Minibinder variants against Immunity protein 48

The target is Immunity protein 48, or possibly one domain of it. Its site is largely helical and mixes hydrophobic side chains with polar and charged ones.

Target sequence: MKELGKKGDKKELGKEEDKKEFRTDELENDAILAAAASELEQMVNQVCERIGTPLHETTELQRQVLAAFGFGAVYSITHRDRLTEPQAHALSIRMLIKPFNYSEQQAVDFVDDLIRVASNEETHPVMNTIIHRGINGHVQFVQEDHEALGRNIQEILDAVQQ

Starting binder, 85 residues: MSVQEIVEEFFKHFTEEEKEKLRKALEENVPRDEFNKLLFSILERVAKETGNEEGYKRLKESGFEGIARLIVRWLLALDDAKKQQ

Here is the predicted structure of the unmutated complex.
Amino acid sequence: MKELGKKGDKKELGKEEDKKEFRTDELENDAILAAAASELEQMVNQVCERIGTPLHETTELQRQVLAAFGFGAVYSITHRDRLTEPQAHALSIRMLIKPFNYSEQQAVDFVDDLIRVASNEETHPVMNTIIHRGINGHVQFVQEDHEALGRNIQEILDAVQQ
Amino acid sequence: MSVQEIVEEFFKHFTEEEKEKLRKALEENVPRDEFNKLLFSILERVAKETGNEEGYKRLKESGFEGIARLIVRWLLALDDAKKQQ
Repeated sequence: MKELGKKGDKKELGKEEDKKEFRTDELENDAILAAAASELEQMVNQVCERIGTPLHETTELQRQVLAAFGFGAVYSITHRDRLTEPQAHALSIRMLIKPFNYSEQQAVDFVDDLIRVASNEETHPVMNTIIHRGINGHVQFVQEDHEALGRNIQEILDAVQQ
Repeated sequence: MSVQEIVEEFFKHFTEEEKEKLRKALEENVPRDEFNKLLFSILERVAKETGNEEGYKRLKESGFEGIARLIVRWLLALDDAKKQQ
């Protein structure tokens, strides 16, 4: 995911025709982002059910693993729904605030770090792997293959504690 | 040796007091520059005590400052998990 934060394209629309289309796109984008945020919450809840630990009872290590895994799901949703970089960024921050309960400042900082890790495997190889596992996790969630999803995340949790 | 592996090796020599200072800095969400100054003072101490000045130099030259908080937060979480086992 090395390209996630690299797009330089402008979203600025200065024409009157563009403003009308922008308002239409904004309403559709709001609905898409709300659905994506709800989907992420549902996936995180399902993952917590499969590991047998509600999110508020997770250790800090488990929470960081789950957050990086969820960031992988944001990447998957971004490609599926053709979200812009600002939209994907906002979705990631929103996920870290709810359901993960990071403060706004912590969420912004963590997303910036996750983008850097996703862009360069060598910076944090373990967390980069977790992000990629989260991409597959989102596919498993959409397919309702909860056993595969549970195995996916449990293998990560087992491996990081060795 | 990757940047993470170098940091892991240095981390083995952090004192519990130093780990606690880093935990508080993370908990209080201090600015990245303030966190990095604290962290690099600890890394410099470890480098001098272990004779690993080459490792310290590589960390300063690698762009590690950009992800230092993430890696250290990860390592502290691993340390906590092992103490709970």

All structures and binding effects here come from computation, not experiment. Each variant is built on and compared with the incumbent, the best design so far. Edits are always to the binder.

1. Trp74 to Gly has a strongly unfavorable predicted effect on binding. From the binder's fifth helix, the indole lies among target Leu61, Gln64, Val65, His124, Val126, Met127, Ile130 and Val160. Glycine yields no reliable complex, probably because it empties this largely hydrophobic pocket and loosens the helix.

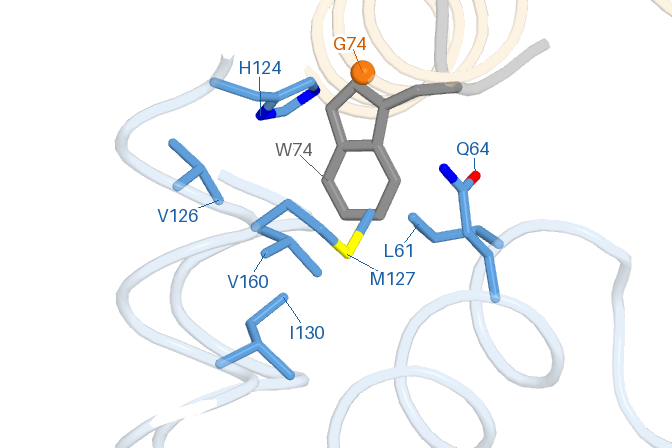
Trp74 to Gly near target Leu61, Met127 and Ile130, with the old side chain gray, the new residue orange and target residues blue. The close-ups each come from a single predicted structure, whose polar contacts are dashed; the description keeps to bonds found in a majority of the models.

2. Once Ala77 to Tyr is made, the modelled interaction is severely undermined. Alanine, also in helix 5, sits against target Glu60 and Leu61. The variant cannot be placed with confidence, suggesting too little room for a ring.

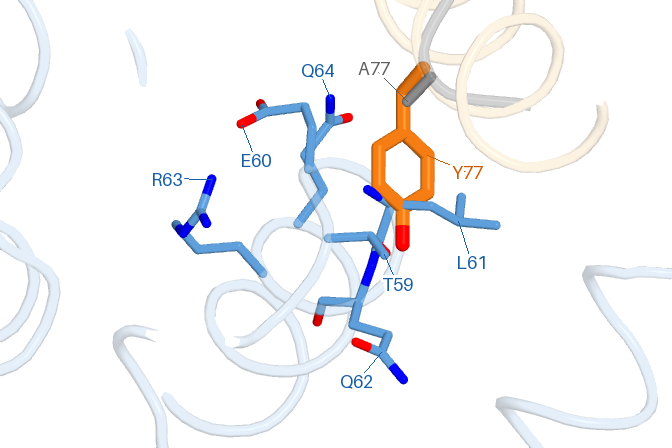
Ala77 to Tyr, overlaid on the incumbent's pose, near target Glu60, Leu61 and Gln64.

3. As a result of Ser2 to Asn and Ile67 to Thr, predicted affinity decreases. Loop position 2 stays clear of the target. In helix 5, threonine keeps isoleucine's contacts with target Arg116 and Thr123 and adds Val117. These contacts do not explain the decline.

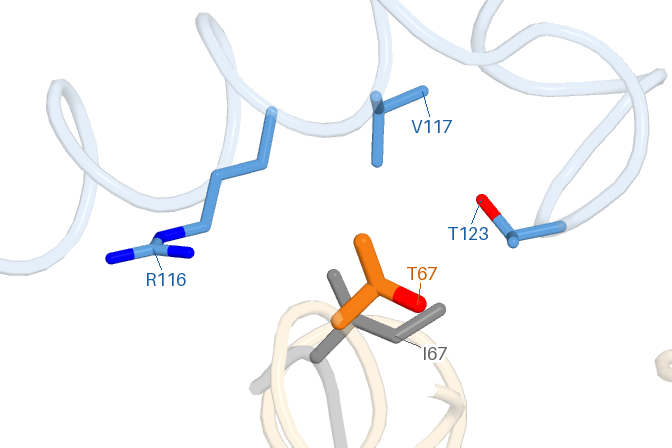
Ile67 to Thr beside target Arg116, Val117 and Thr123.

4. Predicted affinity for the variant with Asn29 to Lys, Arg69 to Asn and Arg73 to Ile goes down sharply. In the incumbent, loop residue Asn29 touches target Gln106. From helix 5, Arg69 pairs with target Asp109, while Arg73 lies along target Gln64 with a backbone hydrogen bond. No trustworthy complex emerges, and the edits cannot be separated.

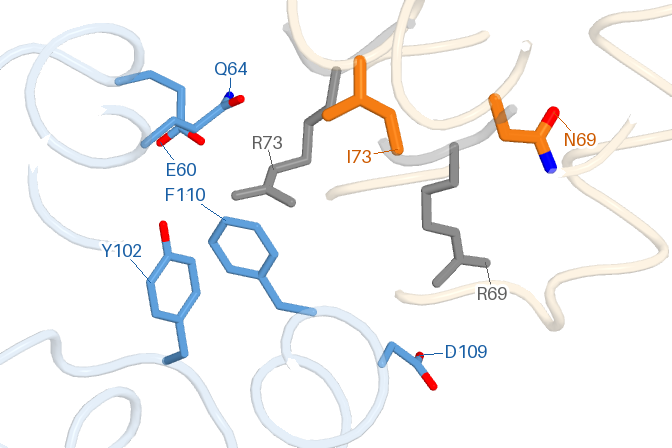
Arg73 to Ile and Arg69 to Asn, overlaid on the incumbent's pose, near target Gln64 and Asp109.

5. With Asn29 to Arg alone, computed binding worsens greatly. The small amide rests against target Gln106, whereas arginine leaves the binding mode uncertain. A long, positive side chain may suit this loop poorly, which would also fit the lysine variant.

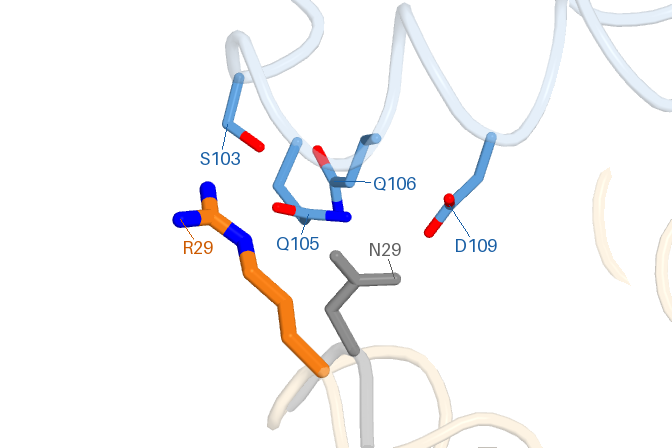
Asn29 to Arg, overlaid on the incumbent's pose, near target Gln105, Gln106 and Asp109.

6. For Ile71 to Leu with Trp74 to Phe, the expected effect is strongly unfavorable. Ile71, in helix 5, only grazes target Thr123 and His124, while Trp74 fills the pocket. The variant has no dependable placement. Phenylalanine may be too small, though leucine could share the blame.

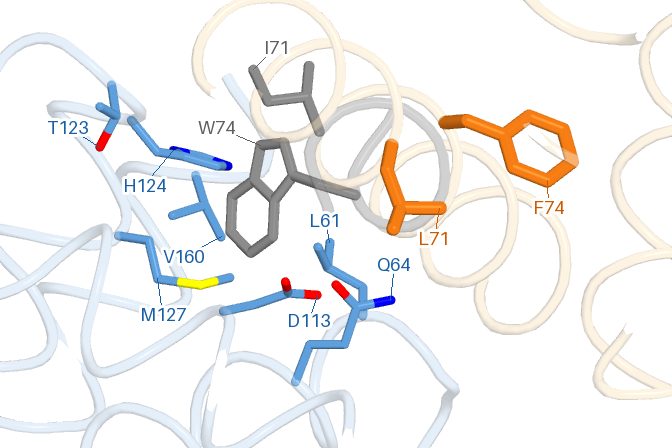
Trp74 to Phe and Ile71 to Leu, overlaid on the incumbent's pose, near target Leu61, His124 and Met127.

7. Once His13 to Asn and Leu70 to Met are made, the predicted interaction is strengthened. Position 13, in helix 1, has no lasting target contact either way. In helix 5, methionine keeps leucine's contacts with target Phe110, Asp113 and Met127 and also reaches Leu114, Val117 and His124. Its longer, flexible chain is a plausible cause, though not isolated. Both edits enter the incumbent.

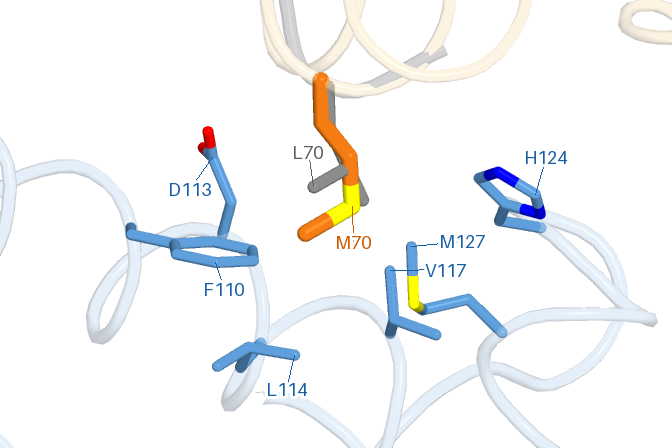
Leu70 to Met among target Phe110, Leu114, Val117 and Met127.

8. As a result of Gly66 to Ala and Arg73 to Ile, modelled affinity decreases steeply. In the incumbent, Gly66 of helix 5 makes a backbone hydrogen bond with target Arg116, and Arg73 meets target Gln64. No credible complex forms. A methyl might crowd the first contact, or branched isoleucine might fit the second poorly.

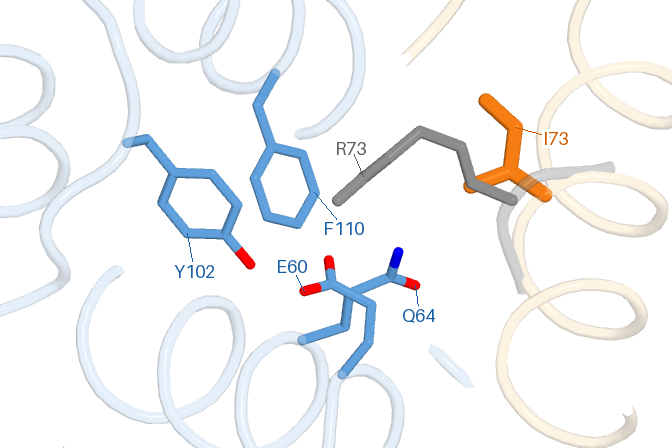
Arg73 to Ile near target Glu60, Gln64 and Phe110.

9. Predicted affinity for the Ile67 to Thr variant goes up, and it becomes the incumbent. Threonine gives up target Asp113, keeps Arg116, gains Val117 and Asn120, and hydrogen-bonds to Thr123. A hydroxyl plausibly suits this partly polar patch. Binder Arg32, in helix 3, gains a salt bridge to target Asp112, while binder Arg69 loses its bridge to target Asp109. The contrast with variant 3 may reflect Met70, Asn13 or the absence of Asn2.

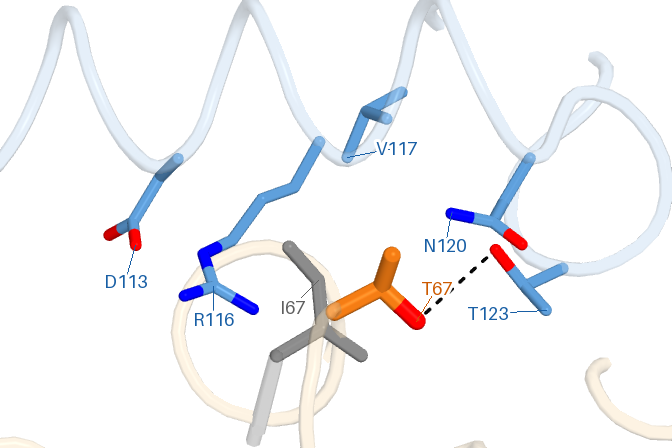
Ile67 to Thr beside target Arg116, Val117, Asn120 and Thr123.

10. When Arg32 to Lys, Thr67 to Val and Met70 to Phe are combined, computed binding worsens greatly. Lysine loses the salt bridges to target Asp112 and Asp113 yet stays near the like-charged target Arg116. Valine cannot hydrogen-bond to target Thr123. Phenylalanine retains methionine's contacts, so the polar losses are the more visible suspects.

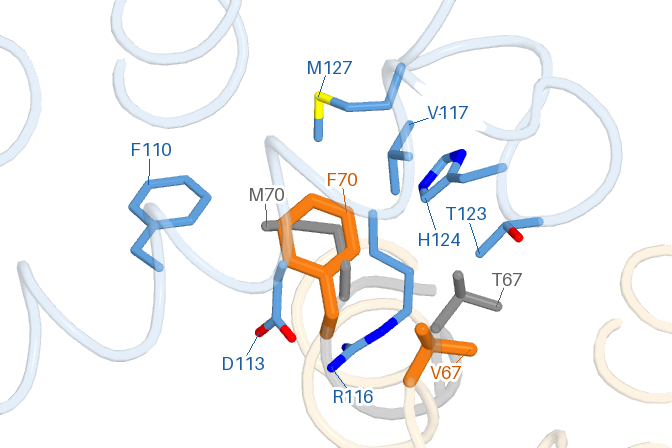
Met70 to Phe and Thr67 to Val near target Phe110, Val117, Thr123 and Met127.

11. The predicted effect of Asn29 to Gln, Arg32 to Ser and Arg69 to Ser is strongly unfavorable. Gln29 hydrogen-bonds to target Gln106 and Ser32 to target Asp109, but both arginines' salt bridges vanish, as does binder Thr67's bond to target Thr123. Neutral hydrogen bonds apparently cannot replace charge pairing along this acidic stretch.

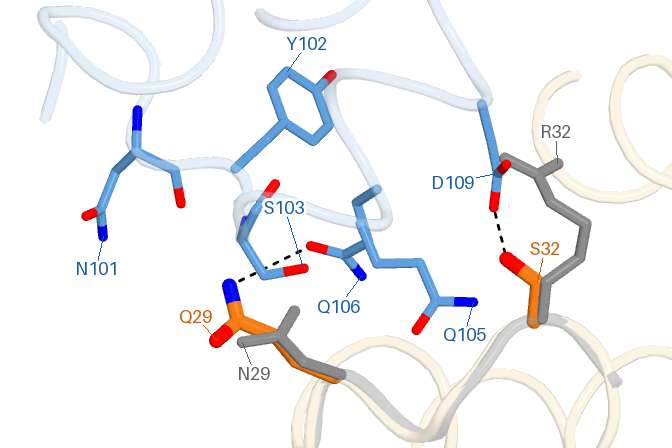
Asn29 to Gln and Arg32 to Ser, with the earlier binder overlaid on the new pose, near target Ser103, Gln106 and Asp109.

12. Once Arg32 to Glu, Thr67 to Ser and Ala77 to Ser are made, the modelled interaction is badly undermined. Glu32 disengages, probably repelled by target Asp112 and Asp113. Ser67 merely brushes the patch that threonine occupied. Ser77 keeps alanine's contacts and adds a hydrogen bond to target Gln64, without rescuing the combination.

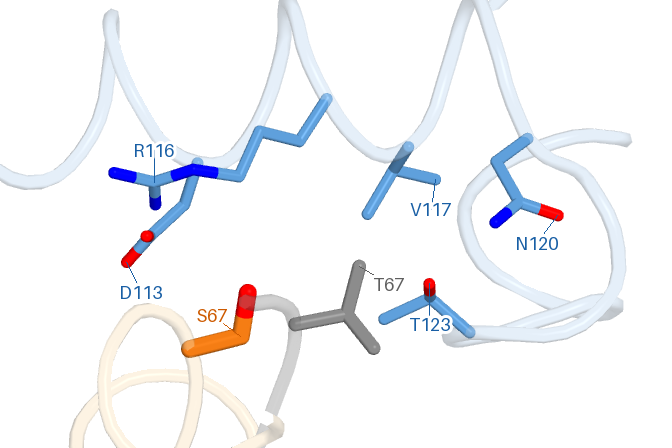
Thr67 to Ser near target Arg116, Val117 and Thr123.

13. As a result of Thr67 to Glu, Ile71 to Leu and Trp74 to Leu, expected affinity decreases drastically. The original residues span the target from Arg116 and Thr123 to the Leu61 pocket, and the variant finds no convincing placement. An underfilled pocket would fit all the Trp74 replacements, although the other edits may contribute.

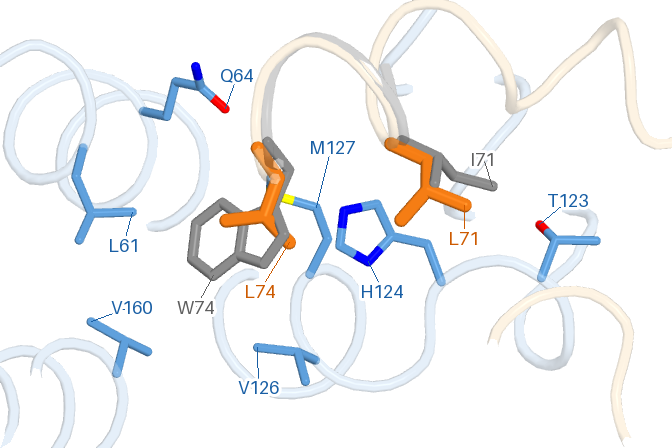
Trp74 to Leu and Ile71 to Leu, overlaid on the incumbent's pose, near target Leu61, His124 and Met127.

14. Predicted affinity for the Arg73 to Met variant goes far down. Methionine preserves the contacts with target Gln64 and Phe110, including the backbone hydrogen bond, but loses the salt bridge that arginine makes to target Asp113 in this incumbent. Charge therefore seems to matter here, consistent with both isoleucine variants.

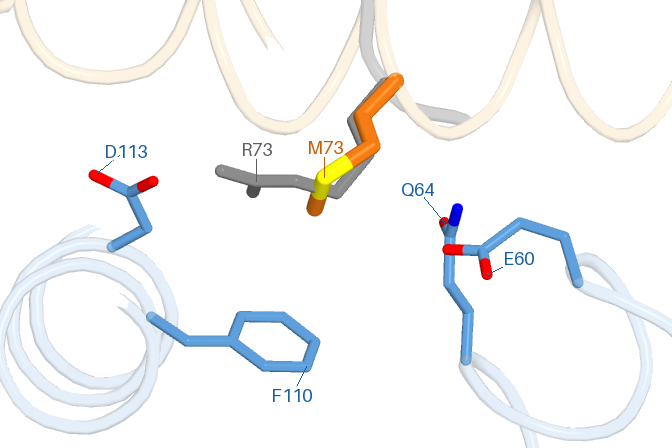
Arg73 to Met near target Gln64, Phe110 and Asp113.

15. With Arg69 to Lys, computed binding worsens. Arginine touches target Asp109 and Asp113 and pairs with the latter, while lysine pairs only with Asp109. Binder Arg32 also shifts from target Asp112 to Asp109. Keeping the charge does not keep the network, and the new arrangement appears less favorable in this setting.

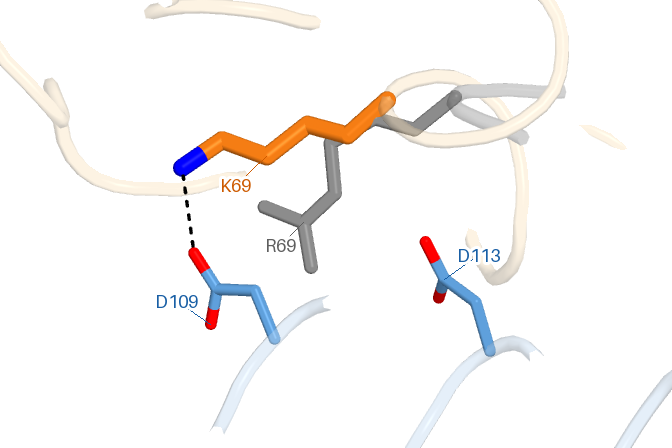
Arg69 to Lys beside target Asp109 and Asp113.

16. Together, Ser2 to Asn, Arg69 to Lys and Ile71 to His have a favorable predicted effect, and all enter the incumbent. Asn2 just skims target Pro125, and Lys69 again pairs with target Asp109. His71 keeps isoleucine's contacts with target Thr123 and His124 and adds a hydrogen bond to the Thr123 backbone. Binder Gln4 gains one to the backbone of target Val126. Since lysine alone scores worse, histidine's polar ring is a likely contributor, though it is not tested separately.

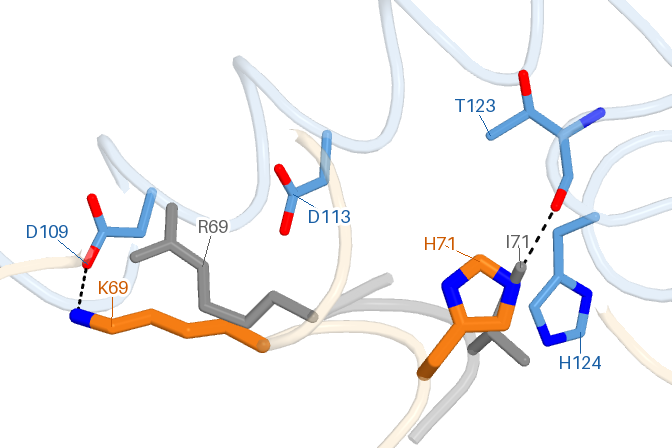
Ile71 to His and Arg69 to Lys near target Asp109, Asp113, Thr123 and His124.

17. Once Leu26 to Ile is made, the predicted interaction is roughly preserved, and the edit is not kept. Both side chains, in helix 2, hardly reach target Gln106. Binder Arg73 gains bonds to target Glu60 and Tyr102, with no clear benefit.

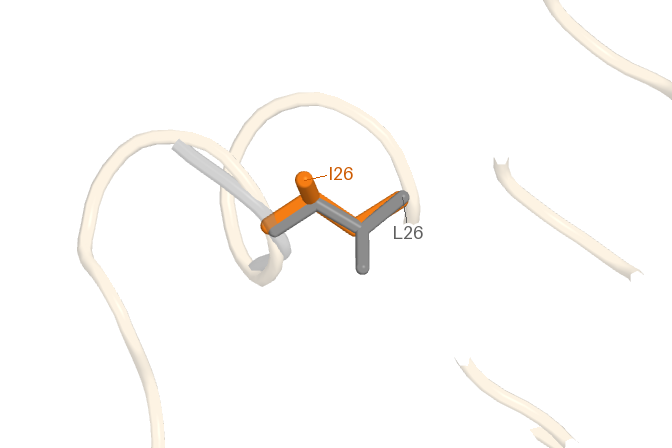
Leu26 to Ile, with no target residue close enough to draw.

18. As a result of Thr67 to Val alone, modelled affinity decreases. Both residues touch target Asp113, Arg116 and Thr123, and threonine's earlier hydrogen bond is already absent in this incumbent. The contacts do not explain the loss, though a hydroxyl may simply suit these polar neighbors better.

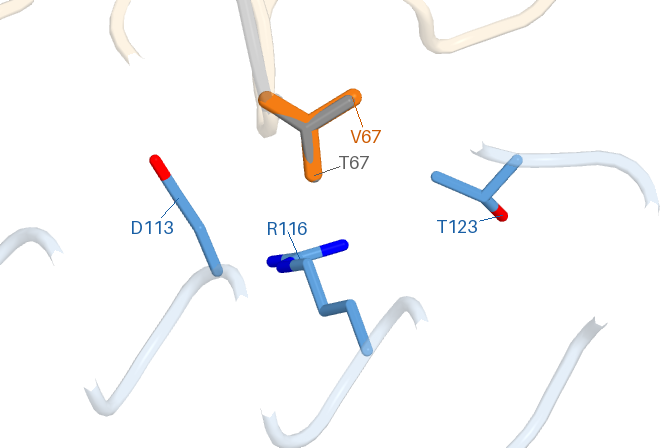
Thr67 to Val beside target Asp113, Arg116 and Thr123.

The best design is variant 16, predicted to bind far better than the start, with a confidently modelled interface. It carries Ser2 to Asn, His13 to Asn, Ile67 to Thr, Arg69 to Lys, Leu70 to Met and Ile71 to His.

Final sequence: MNVQEIVEEFFKNFTEEEKEKLRKALEENVPRDEFNKLLFSILERVAKETGNEEGYKRLKESGFEGTAKMHVRWLLALDDAKKQQ

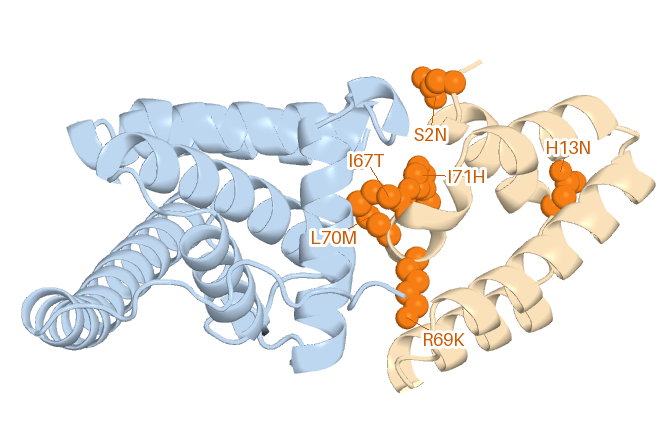
The final complex, with the target pale blue, the binder pale orange and side chains that differ from the start as orange spheres.

The predictions favor an interface centered on binder helix 5. Trp74 fills the target's hydrophobic pocket, flexible Met70 reaches target Phe110, Val117 and Met127, and small Ala77 fits against target Glu60 and Leu61. Near target Thr123 they favor threonine at binder position 67, depending on background, and probably histidine at 71. The acidic stretch from target Asp109 to Asp113 calls for positive partners: arginine at binder position 32, and arginine or, in the final combination, lysine at 69. Binder position 73 also favors arginine, though its salt-bridge partner varies.

They argue against shrinking binder Trp74, putting a bulky ring at 77, placing a long cation at 29 and neutralizing 73. Removing or reversing the charge at 32 also looks costly, although that evidence comes only from combined edits.